# Mutating a nanobody against human SPTBN5

The binder covered a surface of human SPTBN5 (spectrin beta chain, non-erythrocytic 5) made of largely hydrophobic strands and the loops beside them, one rich in serine. It was a 122-residue nanobody, numbered here sequentially rather than by an antibody scheme. All structures and effects on binding were computed, not measured in experiments.

Target sequence: TPTMEGSLEFKQHLLPGGRQPSSSSWDSCRGNLQGSSLSLFLDERMAAEKVASIALLDLTGARCERLRGRHGRKHTFSLRLTSGAEILFAAPSEEQAESWWRALGSTAA

Starting binder: EVQVVESGGGLVQPGGSLRLSCAASGFTFSSGSYAMGWYRQAPGNQHERVAIITSGGSTNYPDSVKGRFTISRDNAKNTGYLQMNSLKSEDTAVYYCAARVDYTFSAIWDYWGQGTQVTVSS

Modelled complex:
Amino acid sequence: TPTMEGSLEFKQHLLPGGRQPSSSSWDSCRGNLQGSSLSLFLDERMAAEKVASIALLDLTGARCERLRGRHGRKHTFSLRLTSGAEILFAAPSEEQAESWWRALGSTAA
Amino acid sequence: EVQVVESGGGLVQPGGSLRLSCAASGFTFSSGSYAMGWYRQAPGNQHERVAIITSGGSTNYPDSVKGRFTISRDNAKNTGYLQMNSLKSEDTAVYYCAARVDYTFSAIWDYWGQGTQVTVSS
């Protein structure tokens, strides 16, 4: 049973080591937070069928910050991993962004 | 040291086919250790996902290319592929390969290529 689950948009802003990706765009996913791991699935079918996620992110030592609508989206937060990678997320509403931010902050602590 | 390099771009007529390659070096594809994706960007447009293949072999395509594009991999050659059939002018873009390697569960993508141009024109 996941700690939290829901629709998100995501964008990988920085690669490990703080490197810049060649391509960076917002994409849609279903996020699934379970323990210290955040899984991202490209659509509801993949999430419901529990097929392989496109990402499984280890949140140990990560930092999560509210961005207040940066990068062309309104309800945003960032997740900075110890690798130096940074992923931006956008939730469908401010309430959901707050919920994600709180859940991710508790897990990363 | 770790890199992926795209090749196979070029000029093709509408209705034609083209196969892009994504050659990996510095790591080895394995059935349980990587994911690969293709993205594209046309001038003046946002980047978009074109195809993803997970380590378990599951694939995902947006509706704009579903049925026309096929992502695959050849572990023996350490190379991924994008087969593009029934090409349309709106497929004109720079195509980028992205990879996630097994030891870096600390990112969505770890490495990106420099891009290869695909032009679909009469």

At the start, the binder's CDR3 set Ile108 against target Phe10, Leu40, Ala55 and Ile87. In the binder's framework, Trp112 lay against target Leu15 and Pro21 to Ser23, while Arg49 formed a salt bridge with target Asp27.

## Mutant 1: A35S/A99T/S106R

For predicted binding, A35S/A99T/S106R was highly beneficial, and it became the running best. In CDR3, Ser106 had made a backbone hydrogen bond to target Ser83. Arg106 kept it and also packed against target Pro16 and Ser83, despite the like charge of target Arg19 nearby. Binder positions 35 (CDR1) and 99 (CDR3) had no consistent contact before or after. The longer side chain plausibly helped by covering more surface, but its effect was not isolated.

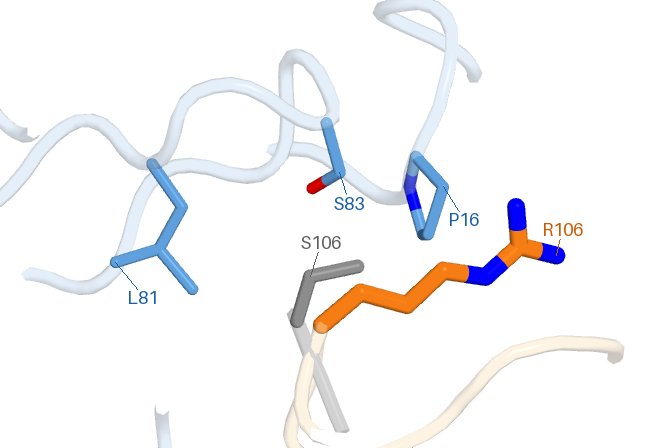
S106R, with the old side chain in gray, the new one in orange, and target Pro16, Leu81 and Ser83 in blue. In every panel, a dashed line is a polar contact in that particular model; the description keeps to bonds found in a majority of the models.

## Mutant 2: F29L/S58Y

With F29L/S58Y, the binder was predicted to rank alongside the running best, and neither mutation was kept. In CDR2, Ser58 had only grazed target Val51 and Ala52, whereas Tyr58 rested on target Met46 and Ala52 and hydrogen-bonded to Asp43. Packing against target Ile54 passed from binder Ile52 to Ile108, and CDR1 position 29 stayed off the interface. The added contacts brought no evident net benefit.

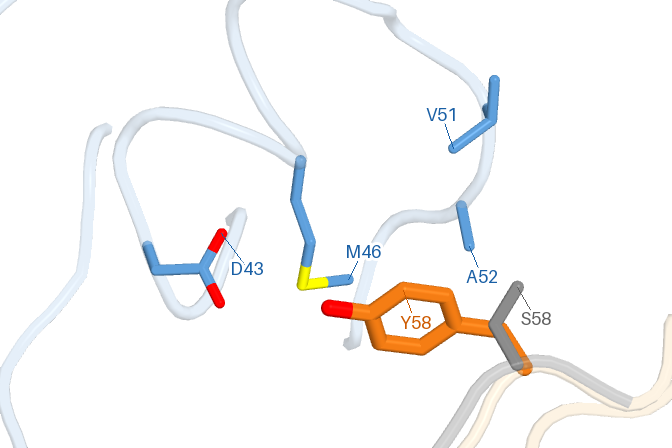
S58Y with target Asp43, Met46, Val51 and Ala52.

## Mutant 3: F105S

The affinity of F105S was estimated to be close to that of the running best, which stood. In CDR3, Phe105 had leaned on target Leu56. Ser105 instead hydrogen-bonded to that residue's backbone and touched target Leu57 and Asp58. Both made a backbone-to-backbone hydrogen bond with Asp58, suggesting that this pairing mattered more than the ring.

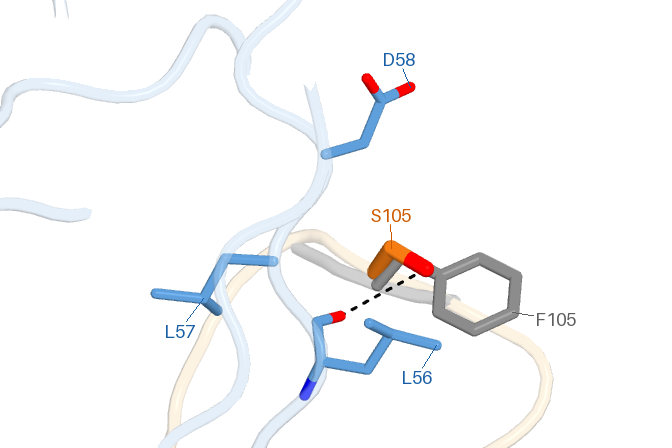
F105S with target Leu56, Leu57 and Asp58.

## Mutant 4: M36V

In the modelled complex, M36V was an affinity-neutral change and was not retained. Neither side chain at this CDR1 position engaged the target. Contacts shifted elsewhere, with binder Ser58 reaching target Glu49 and Val51 and binder Arg106 leaving target Pro16, to little overall effect.

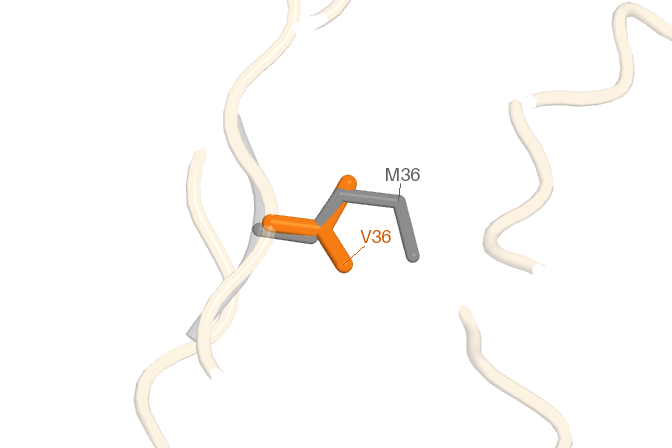
M36V, with no target residue near enough to draw.

## Mutant 5: T54V

For computed binding, T54V was inconsequential, so Thr54 stayed. Both residues at this CDR2 position sat against target Ala52. Valine has roughly threonine's shape without its hydroxyl, so this contact probably did not depend on polarity.

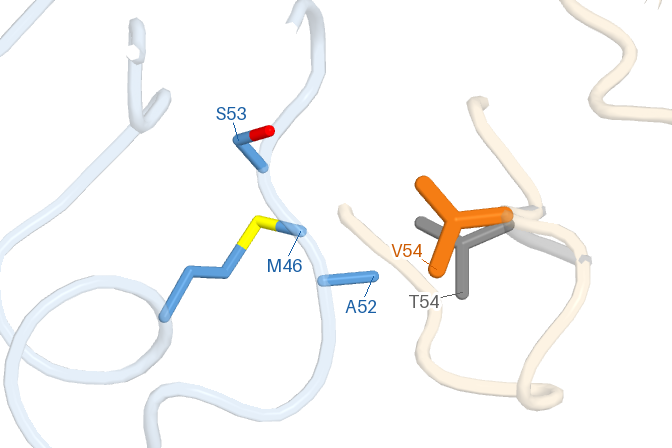
T54V with target Met46, Ala52 and Ser53.

## Mutant 6: S33G/I52T/F105Y

With S33G/I52T/F105Y, the binder was predicted to rank slightly above the running best, and all three mutations were carried forward. In CDR2, Ile52 had touched target Leu42 and Ile54, while the smaller Thr52 kept only Ile54. Tyr105 preserved the packing on target Leu56 and the backbone bond with Asp58, and CDR1 position 33 remained out of contact. The contacts did not explain the small gain.

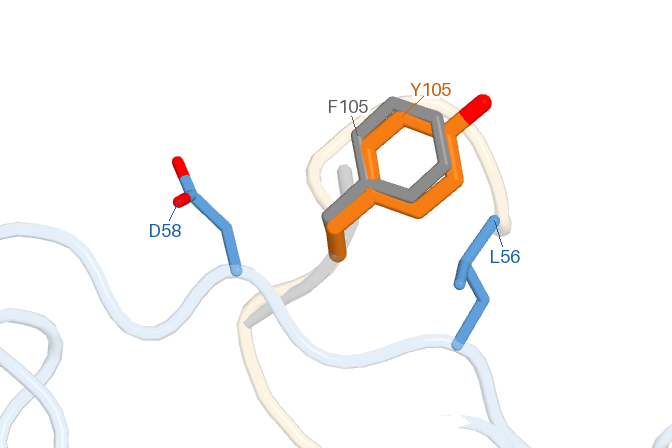
F105Y with target Leu56 and Asp58.

## Mutant 7: Y105F/R106D

The affinity of Y105F/R106D was estimated to be far lower than that of the running best, and the pair was discarded. Binder Tyr105 had contacted target Leu56 and Asp58, and Arg106 had covered target Pro16 and Ser83. The mutant could not be placed reliably on the target, so its contacts were unknown. Since earlier designs had tolerated Phe105, Asp106 was the likelier cause. A short carboxylate is costly to remove from water and may suit a proline surface poorly.

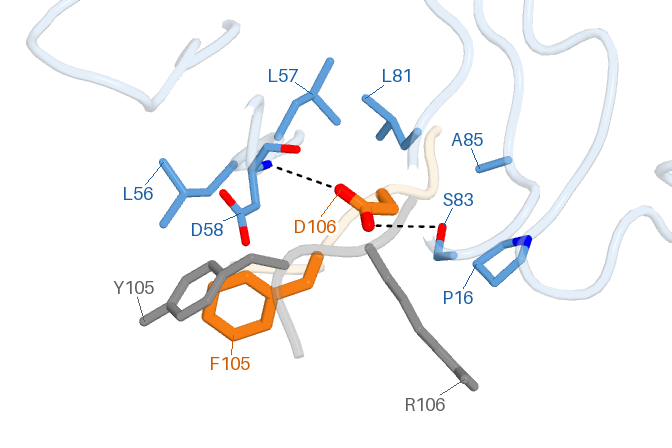
Y105F/R106D with target residues including Pro16, Leu56, Asp58 and Ser83.

## Mutant 8: Y103T/Y105F

In the modelled complex, Y103T/Y105F was a strongly affinity-reducing change and was dropped. Again, no trustworthy binding arrangement emerged. Tyr103 in CDR3 had made no persistent target contact, so its loss had no direct explanation at the interface. A small, beta-branched threonine may have altered the loop's shape, although a contribution from Y105F could not be excluded.

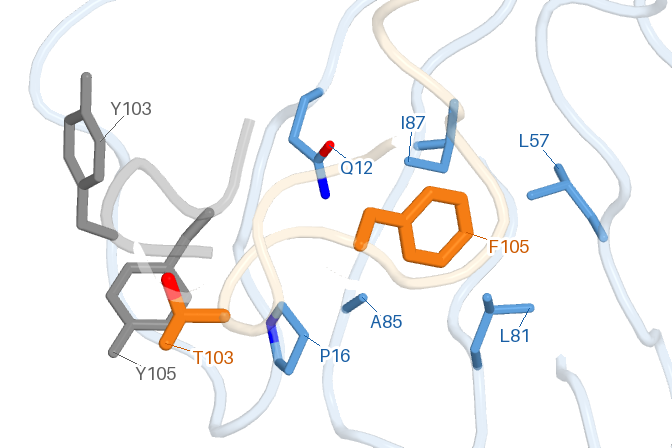
Y103T/Y105F, with the old binder overlaid on the new pose, near target Gln12, Pro16, Leu57, Leu81, Ala85 and Ile87.

## Mutant 9: T28S/S58Y/T104S

For predicted binding, T28S/S58Y/T104S was beneficial, and it became the running best. Binder Ser58 had only brushed target Met46 and Ala52, whereas Tyr58 packed against both, an aromatic ring being a natural partner for these nonpolar side chains. Binder positions 28 (CDR1) and 104 (CDR3) had no lasting contact in either form. Because S58Y had brought no gain in mutant 2, the benefit may have depended on the accompanying mutations or the changed background.

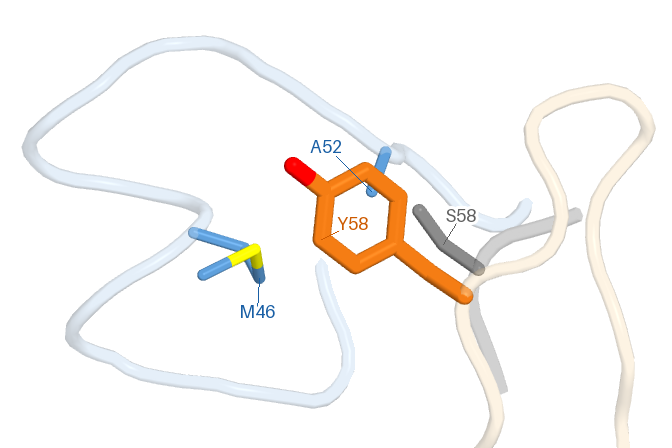
S58Y with target Met46 and Ala52.

## Mutant 10: Y103H

With Y103H, the binder was expected to rank level with the running best, so Tyr103 stayed. Neither ring held a target contact. Among shifts elsewhere, binder His47 gained a backbone hydrogen bond to target Ser25, and Tyr58 lost target Met46. Set beside mutant 8, this hinted that an aromatic ring at position 103 supported the shape of CDR3.

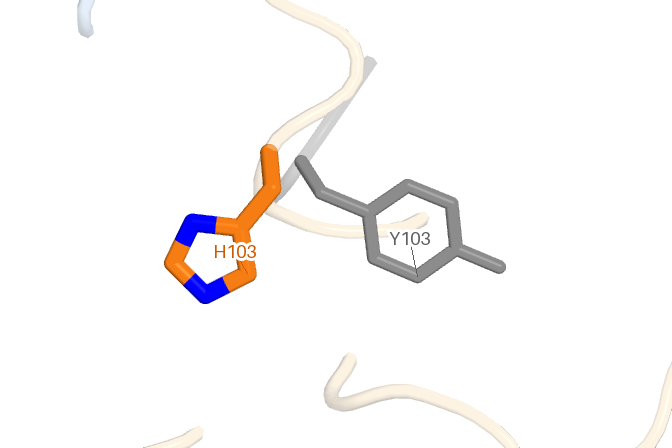
Y103H, with no target residue within drawing range.

## Mutant 11: Y34M/T54I/Y105F

The estimated affinity of Y34M/T54I/Y105F was near that of the running best, and the set was not adopted. Binder Ile54 still met target Ala52, Phe105 kept the contacts with target Leu56 and Asp58, and CDR1 position 34 stayed clear of the target. The tolerance of Y105F here pointed further toward R106D and Y103T as the causes of the earlier losses.

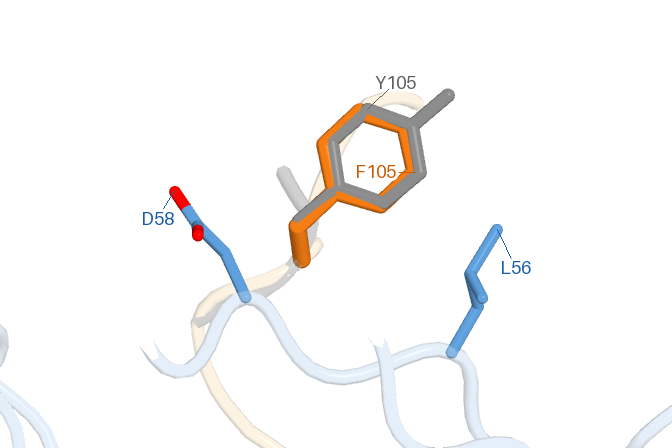
Y105F with target Leu56 and Asp58.

## Mutant 12: V101G

V101G was computed to be an affinity-neutral change, and Val101 was retained. This CDR3 position had no stable target contact with either residue. The loop apparently tolerated both the missing side chain and glycine's flexibility.

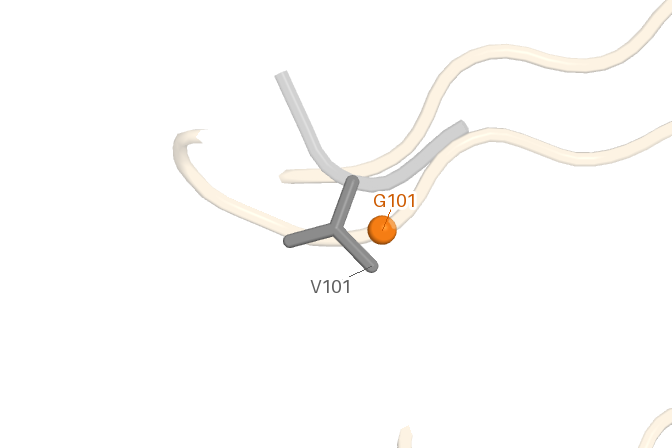
V101G, with no target residue close enough to show.

## Mutant 13: R106W

For modelled binding, R106W made little difference, so Arg106 stayed. Trp106 reproduced the packing on target Pro16 and Ser83 and the backbone hydrogen bond to Ser83, while binder Tyr58 gained a hydrogen bond to target Asp43. Position 106 thus seemed not to need a positive charge, and a large packing surface may have been what the two residues shared.

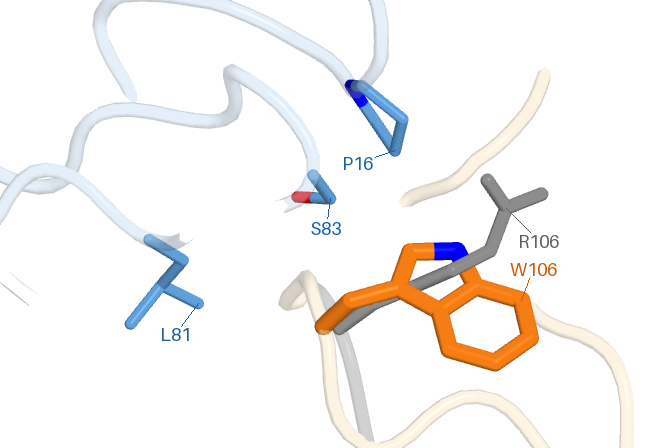
R106W with target Pro16, Leu81 and Ser83.

## Mutant 14: Y34M/D102E/S104T

With Y34M/D102E/S104T, the binder was predicted to rank below the running best, and the mutations were rejected. None of these CDR1 and CDR3 positions held a target contact before or after. Elsewhere, binder Tyr58 lost its packing on target Met46, and Arg100 gained a hydrogen bond to the backbone of target Ser53. Y34M had been tolerated in mutant 11, so an indirect effect of the CDR3 mutations was plausible but unproven.

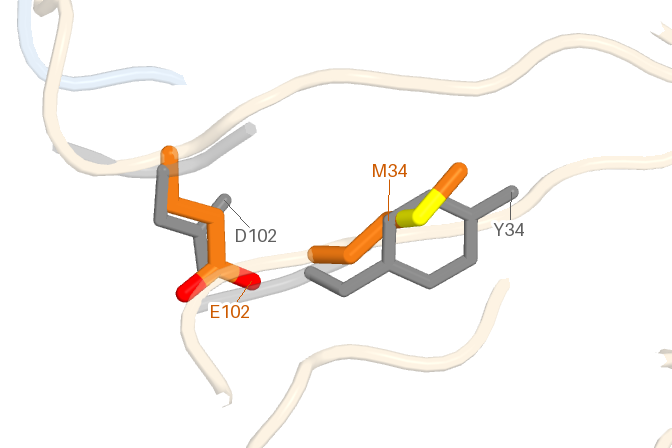
Y34M/D102E, with no target residue near enough to appear.

## The overall best design

Mutant 9 was the overall best, with predicted binding far better than the start and a confidently modelled interface. It carried T28S/S33G/A35S/I52T/S58Y/A99T/T104S/F105Y/S106R.

Final binder: EVQVVESGGGLVQPGGSLRLSCAASGFSFSSGGYSMGWYRQAPGNQHERVATITSGGYTNYPDSVKGRFTISRDNAKNTGYLQMNSLKSEDTAVYYCATRVDYSYRAIWDYWGQGTQVTVSS

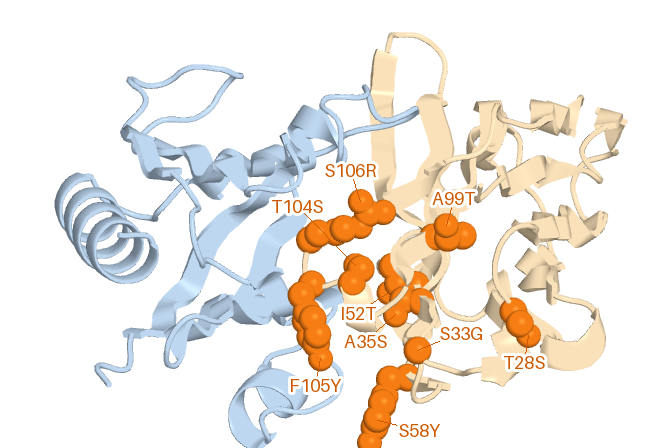
The final complex, with the target in pale blue, the binder in pale orange and side chains that differ from the start as orange spheres.

## What this target wants from a binder

The predictions favored an interface shared between CDR3, CDR2 and the framework. Hydrophobic binder Ile108 met target Phe10, Gln12 and Ile87, and positively charged Arg49 paired with target Asp27. The binder's aromatic Tyr39, His47, Tyr96 and Trp112 gathered around target Ser23. None of these positions was mutated, so their importance was inferred from contacts alone.

Among the varied binder positions, the favored designs had a large side chain at 106, arginine or tryptophan, over target Pro16 and Ser83. The best also had tyrosine at 58 against target Met46 and Ala52. Position 105 accepted phenylalanine, tyrosine or serine with its backbone paired to target Asp58, and position 54 accepted beta-branched threonine, valine or isoleucine.

The predictions argued against aspartate at 106, threonine at 103 and, less strongly, D102E with S104T, although each was seen only alongside another mutation. They also suggested caution with CDR3 residues that made no target contact, since these may shape the part of the loop that does.